An aspartate on a helix of the target, with a lysine one turn along, marks the site of interest in this cystatin domain from Hexamita inflata. The binder is a nanobody. All structures and outcomes here come from computation rather than measurement, so real binding may differ.

Target sequence: MLLILLSLQTVKRLGGYDDELLKNIDKKIVSLLDSTIKSKYNTEKYEITGVQRQIVAGTNFMFQISFVDQKGENKKAEIVIWQKLNSELKLTKANILE

Starting nanobody: DVQLVESGGGLVQAGGSLRLSCAASGFTSSNDIMYWGRQAPGKGREWVSGIFLDDGDTAYASSVKGRFTISRDNAKNTLYLQMNNLKPEDTALYYCVKLTLTPRGGSGSIKAIRYWGQGTQVTVSS

Predicted complex (target, then binder):
Amino acid sequence: MLLILLSLQTVKRLGGYDDELLKNIDKKIVSLLDSTIKSKYNTEKYEITGVQRQIVAGTNFMFQISFVDQKGENKKAEIVIWQKLNSELKLTKANILE
Amino acid sequence: DVQLVESGGGLVQAGGSLRLSCAASGFTSSNDIMYWGRQAPGKGREWVSGIFLDDGDTAYASSVKGRFTISRDNAKNTLYLQMNNLKPEDTALYYCVKLTLTPRGGSGSIKAIRYWGQGTQVTVSS
Repeated sequence: MLLILLSLQTVKRLGGYDDELLKNIDKKIVSLLDSTIKSKYNTEKYEITGVQRQIVAGTNFMFQISFVDQKGENKKAEIVIWQKLNSELKLTKANILE
Repeated sequence: DVQLVESGGGLVQAGGSLRLSCAASGFTSSNDIMYWGRQAPGKGREWVSGIFLDDGDTAYASSVKGRFTISRDNAKNTLYLQMNNLKPEDTALYYCVKLTLTPRGGSGSIKAIRYWGQGTQVTVSS
């Protein structure tokens, strides 16, 4: 189950993948993601270009983000949020990739 | 046009309670996410609590879990934050956020656009 879920989360399909990603992601996690993006990168618009899940003690969600920064430069970021077994959410990683 | 207006802030002694409200206007979709954030003076923004509008499921930052409760009144299009057992560390400008998520066909990505309220000040004296 763990490896299969991670594979399915990283596979992109035309049109259908966006709807499945939106339906499958726990939206509470996206609220913490959004707050992180505003705090770290100060952007009002962005794209979630991918997400992977890893089952641990809870679940790690790794998001791929793209946005245009205040200088007009294209940026990519990787953000990891841990959903603990008790459903608490914790930001564990936020890095600019380009 | 989306508008978010926070209210209910004020001065309160430690151990006290406040209830914040966020009145939302404009279009609301089942894919929208609403959450509370806060910003203490000279500090970065901190996520506090989120709610998914479709099923009402909730999440909290560890610093407020057990003390704060997020809820909504769908008929009034209003988001609430009940804050109990307040601490001086909870002093901040509290703001609500609406995040619109739109799938981008053909590219495999999701576009996110954020709307903000102006915030309501909460000050907890020791």

Numbering is sequential along each chain, not an antibody scheme. The aspartate is the target's Asp34, which forms a hydrogen bond with binder Tyr35 and a salt bridge with binder Arg114. The nanobody's CDR3 loop pairs backbone to backbone with the target's Glu44, Tyr46 and Ile48. Each mutant is built on the current lead, initially the starting nanobody, and compared with it.

Would Leu101Phe/Lys111Leu, both in CDR3, bind the target more weakly or more strongly?

Prediction: More weakly, most likely. Phe101 presses on the target's Leu22 and Val30, which leucine only grazed, while position 111 stays at the fringe of target Tyr46 and Glu47. Binder Asp54 also gains a salt bridge to target Lys27. These contacts do not explain the decline, and neither mutation can be singled out.

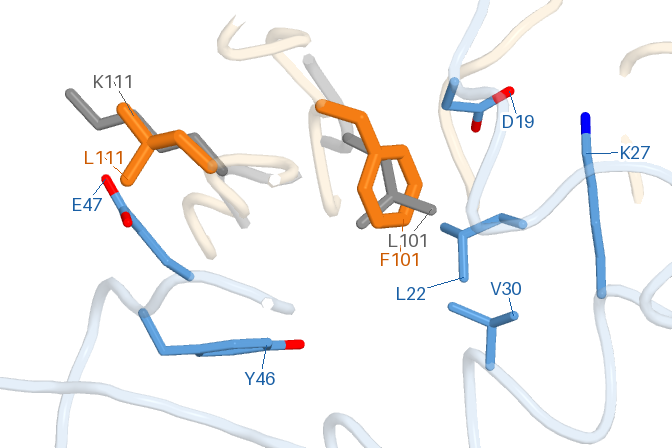
Leu101Phe/Lys111Leu near target Leu22, Val30, Tyr46 and Glu47, with old side chains gray, new ones orange and target residues blue. These views use one predicted model apiece and draw its polar contacts as dashes; some don't hold up in repeat predictions, and the text doesn't count them.

Is Tyr35Asn, in CDR1, a favourable change for binding?

Prediction: No, unfavourable. The tyrosine lies against Ser31, Asp34 and Ser35 of the target helix, hydrogen-bonding to Asp34 and the Ser35 backbone. Asparagine is shorter and only brushes Ser31. Binder Ile33 and Arg45 also lose their packing on target Lys27 and Lys38, suggesting a looser fit along the helix.

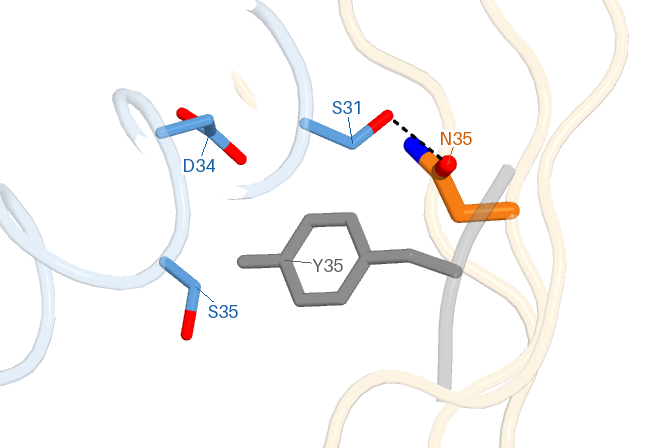
Tyr35Asn beside target Ser31, Asp34 and Ser35.

Would Lys111Arg, in CDR3, leave binding unaffected?

Prediction: No, binding would rise. The lysine hardly meets the target's Tyr46 and Glu47, whereas arginine forms a salt bridge with Glu47, plausibly because its long, broad guanidinium group reaches the carboxylate more easily. Binder Ser62 also settles against target Glu88. This mutant becomes the current lead.

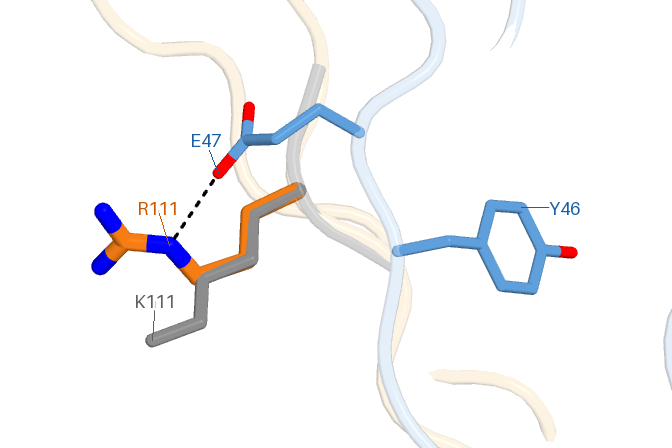
Lys111Arg beside target Tyr46 and Glu47.

Does Pro103Leu, in CDR3, weaken binding or strengthen it?

Prediction: It probably weakens it. In the current lead the proline makes no lasting contact, and leucine merely skims the target's Leu22 and Lys23. Binder Ile110 gains packing on target Ile48, so contacts offer little explanation. Proline's rigid ring may help shape the loop.

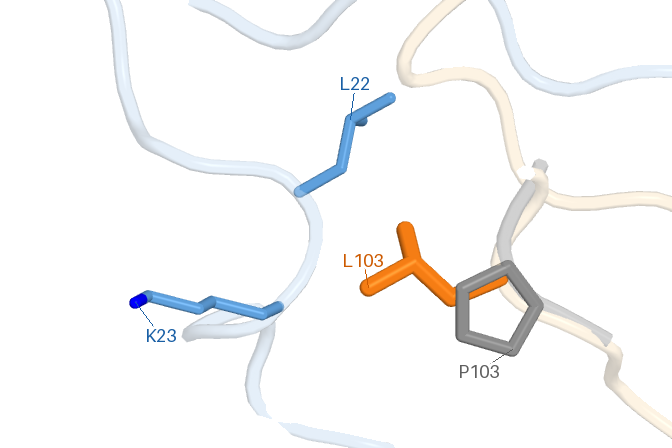
Pro103Leu near target Leu22 and Lys23.

Could Phe52Ala/Leu99Val, in CDR2 and CDR3 respectively, be a favourable change?

Prediction: Yes, favourable. Both smaller side chains keep their target partners, Ala52 against Lys27 and Val99 against Asp34. Binder Asp54 gains a salt bridge to target Lys27, and binder Ala59 reaches target Leu89. Less bulk may let the surfaces settle together, though the credit belongs to the pair. Both mutations join Arg111 in the current lead.

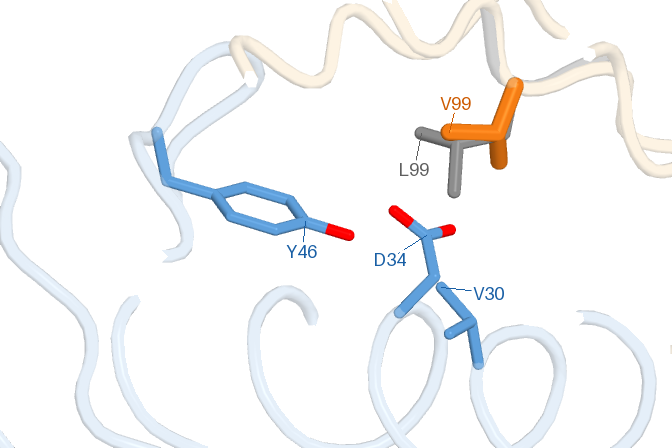
Leu99Val near target Val30, Asp34 and Tyr46.

Is it true that Tyr35Thr/Arg114Asn, in CDR1 and CDR3, would make no difference to binding?

Prediction: No, binding would drop. Thr35 trades the tyrosine's helix contacts for a hydrogen bond to target Ser31. Asn114 still hydrogen-bonds to target Asp34 and the Glu44 backbone, but lacks the charge for arginine's salt bridges to those residues. Binder Trp116 also loses its hydrogen bond to target Glu44. Either mutation could be responsible.

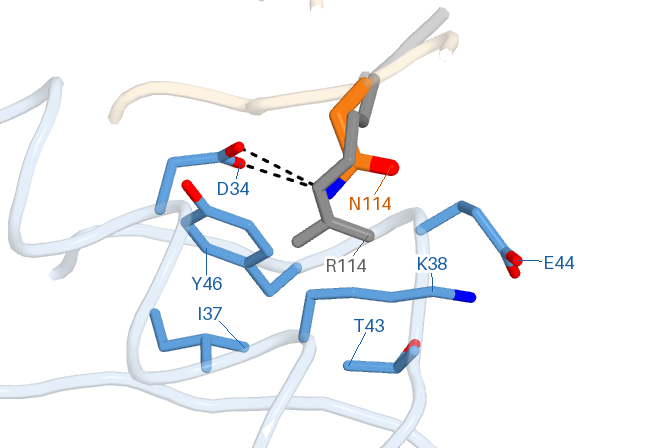
Arg114Asn among target Asp34, Lys38, Thr43 and Glu44.

Would the Tyr35Pro mutant bind more weakly than the current lead, or more strongly?

Prediction: More weakly, most likely. Proline rests on the target's Ser31 but misses Asp34 and Ser35, and its side chain offers no hydrogen bonds. It also lacks a backbone NH, which could unsettle the nanobody's own fold.

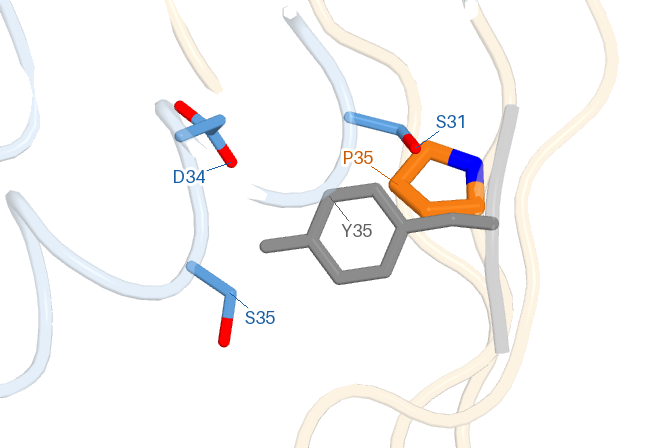
Tyr35Pro beside target Ser31, Asp34 and Ser35.

Does Leu101Phe/Arg111Asn, both in CDR3, favour binding?

Prediction: No, it is very unfavourable. Position 101 keeps target Val30 but exchanges Lys27 for Leu22, and Asn111 gives up the salt bridge to target Glu47. Binder Trp47 and Ile110 lose their packing on target Ser31 and Ile25. The larger ring may displace its neighbours, but its effect cannot be separated from the lost charge.

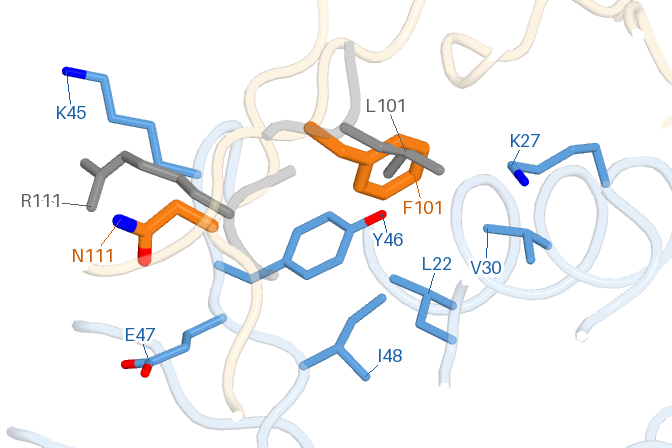
Leu101Phe/Arg111Asn near target Leu22, Lys27, Val30 and Glu47.

Would binding be indifferent to Asp57Tyr, in CDR2?

Prediction: No, binding would drop. The aspartate forms a salt bridge with the target's Lys28, despite sitting near the like-charged target Asp26. Tyrosine only leans on Lys28, and binder Ala59 loses its own contact with that lysine. The charge pairing seems worth more than relief from the repulsion.

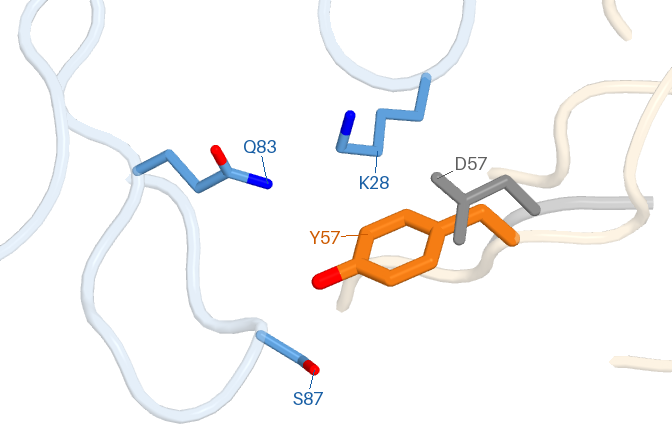
Asp57Tyr near target Lys28, Gln83 and Ser87.

Does Gly108Phe, in CDR3, make binding weaker or stronger?

Prediction: Probably neither; the two are roughly equal. Glycine sits just at the edge of the target's Leu22 and Thr49, and phenylalanine adds only a faint touch on Ile48. The ring apparently finds no pocket to fill, and the current lead keeps its glycine.

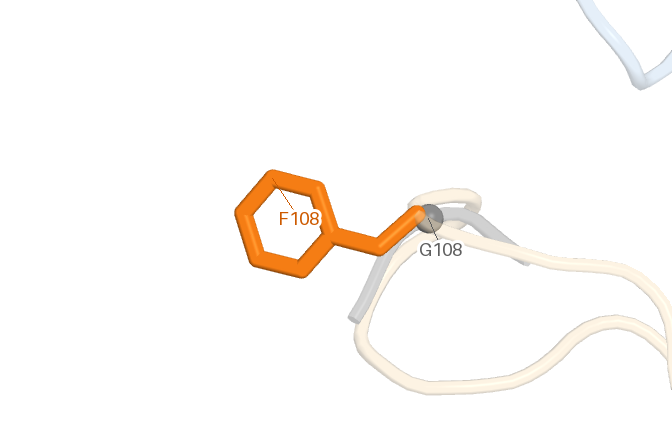
Gly108Phe, with no target residue close enough to be drawn.

Is Tyr35Asn/Leu101Pro, in CDR1 and CDR3, a helpful change for binding?

Prediction: No, it is very unfavourable. Asn35 hydrogen-bonds to target Ser31 but leaves Asp34 and Ser35. Pro101 has no stable contact, where leucine covered target Lys27 and Val30. Binder Ile110 comes off target Ile25, and binder Arg111 loses its salt bridge to target Glu47, suggesting a wider disturbance of CDR3.

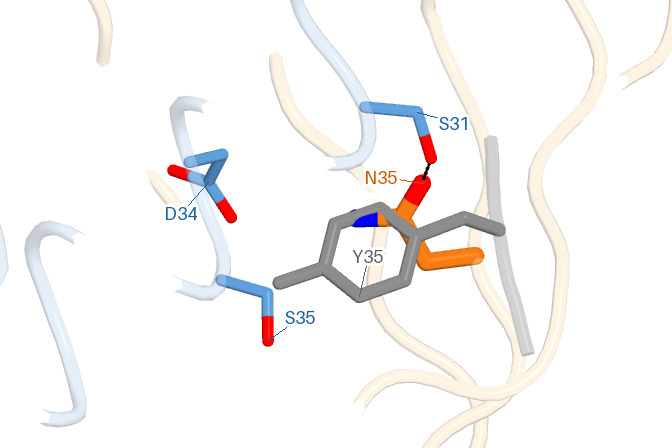
Tyr35Asn, from the double mutant, beside target Ser31, Asp34 and Ser35.

Would Tyr35Asn alone, now on the lead carrying Ala52, Val99 and Arg111, leave binding unaffected?

Prediction: Yes, essentially unaffected, and the lead keeps its tyrosine. Asparagine again misses the target's Asp34 and Ser35, and binder Ala59 slips off target Leu89. Unlike in the starting background, however, Asn35 packs against and hydrogen-bonds to target Ser31, which may compensate. This points to Leu101Pro, alone or in combination, as the source of the previous mutant's large drop.

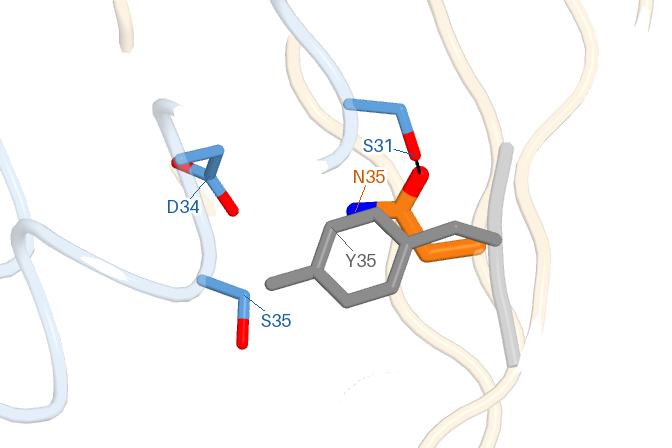
Tyr35Asn as a single mutation beside target Ser31, Asp34 and Ser35.

Would Ile33Gln/Ala112Trp, in CDR1 and CDR3, bind more weakly or more strongly?

Prediction: Far more weakly, most likely. In the current lead, Ile33 covers the target's Lys27, Val30 and Ser31, while Ala112 rests on target Tyr46 and pairs with its backbone. The mutant has no reliably modelled placement, so its contacts are unknown. Polarity at 33 or bulk at 112 could be the cause.

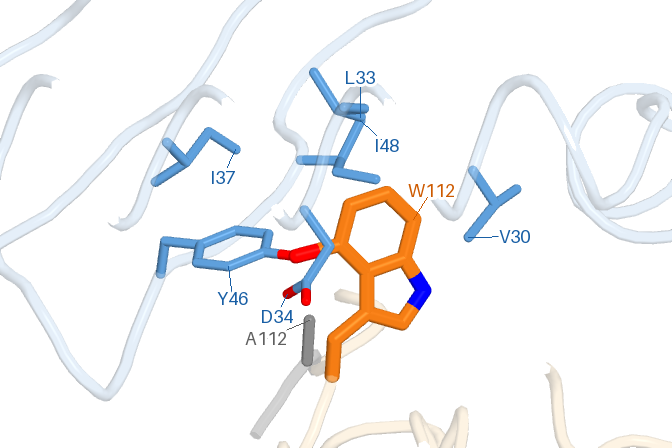
Ala112Trp near target Val30, Leu33, Ile37, Tyr46 and Ile48.

Is Val99Leu/Arg111Leu, both in CDR3, good for binding?

Prediction: It is neutral, and the current lead stands. Leu99 touches target Asp34 as valine does. Leu111 loses the salt bridge to target Glu47 but also removes a positive charge near target Lys45, and binder Leu101 comes off target Val30. The charge effects may partly cancel; in this combination, the salt bridge appears dispensable.

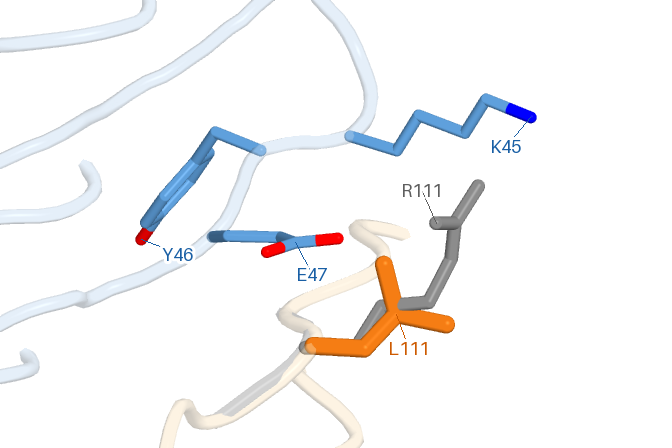
Arg111Leu beside target Lys45, Tyr46 and Glu47.

Is it true that Val99Phe/Gly108Thr, both in CDR3, would leave binding as it is?

Prediction: No, binding would drop sharply. Phe99 spreads from target Asp34 onto Val30 and Ser31, while Thr108, like glycine, hardly meets the target. Binder Trp47, Leu101 and Ile110 lose their packing on target Ser31, Lys27 and Ile25, respectively. Since 108 tolerates phenylalanine, crowding at 99 is the likelier cause, though it is not tested alone.

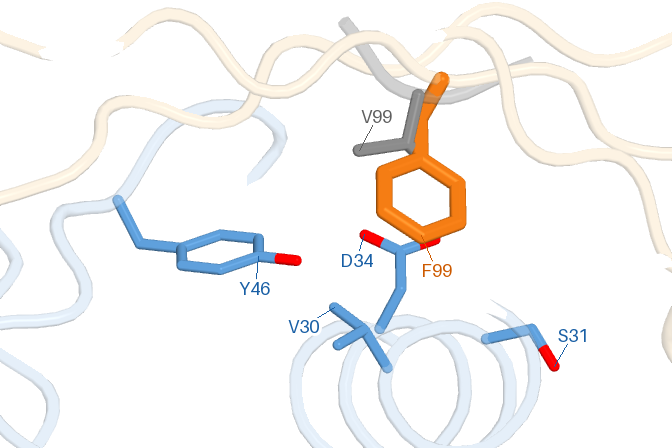
Val99Phe against target Val30, Ser31, Asp34 and Tyr46.

Does Gly50Thr, in CDR2, loosen or tighten binding?

Prediction: Probably neither, so it is not carried forward. Threonine packs against the target's Lys28 and Ser31, where glycine only brushes Ser31. In exchange, target Lys27 loses its contact with binder Ala52 and its salt bridge with binder Asp54. The gains and losses seem to balance.

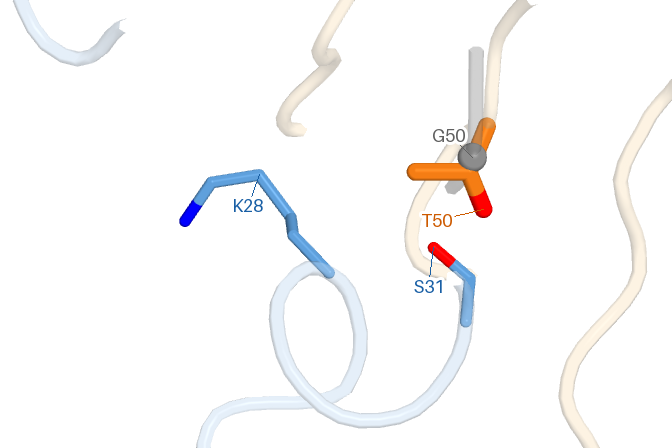
Gly50Thr beside target Lys28 and Ser31.

Could Ala112Tyr, in CDR3, be a favourable change?

Prediction: No, it is very unfavourable. Tyrosine keeps the backbone pairing with target Tyr46 and adds packing on target Val30 and Ile48, while binder Tyr60 gains a backbone hydrogen bond to target Leu89. Yet binder Leu101 leaves target Lys27 and Val30, and binder Ile110 leaves target Ile25. The ring probably wedges between helix and strand, pushing these neighbours away.

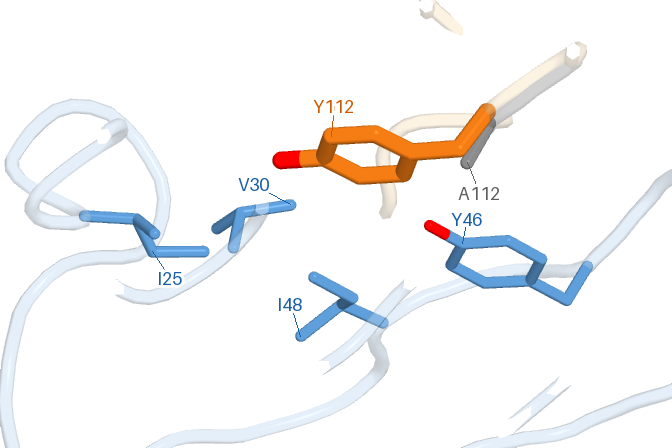
Ala112Tyr among target Ile25, Val30, Tyr46 and Ile48.

The best design overall carries Phe52Ala/Leu99Val/Lys111Arg. It is predicted to bind far better than the starting nanobody, with a confidently modelled interface.

Final nanobody: DVQLVESGGGLVQAGGSLRLSCAASGFTSSNDIMYWGRQAPGKGREWVSGIALDDGDTAYASSVKGRFTISRDNAKNTLYLQMNNLKPEDTALYYCVKVTLTPRGGSGSIRAIRYWGQGTQVTVSS

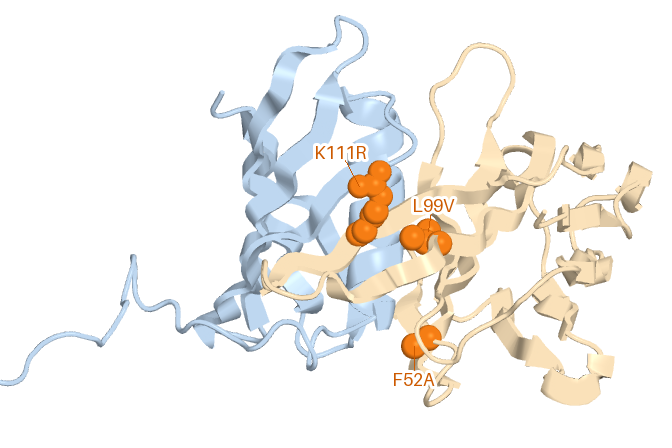
The whole final complex, with the target pale blue, the binder pale orange and side chains that differ from the start as orange spheres.

The predictions favour a binder that covers the target's helix while pairing with the adjacent strand. Binder Ile110, Ala112 and Arg114 supply that backbone pairing, and aliphatic Ile33, Leu101 and Ile110 cover the target surface formed by Leu22, Ile25, Lys27 and Val30. Binder Trp47 and Tyr35 suit the helix around target Ser31, although asparagine at 35 is tolerated in the improved background.

They also favour matched charges: binder Asp54 and Asp57 facing target Lys27 and Lys28, and binder Arg114 facing target Asp34 and Glu44. At 111, arginine fares better than lysine opposite target Glu47, though its salt bridge is not always needed.

Side chains are best kept modest where the fit is close, with alanine at 52 and 112 and valine or leucine at 99. The predictions argue against a large ring at 112, proline at 35, and replacing Asp57 with tyrosine or Pro103 with leucine. On the evidence of double mutants, they also disfavour phenylalanine at 99 or 101 and proline at 101. New contacts bring little when they displace the packing already there.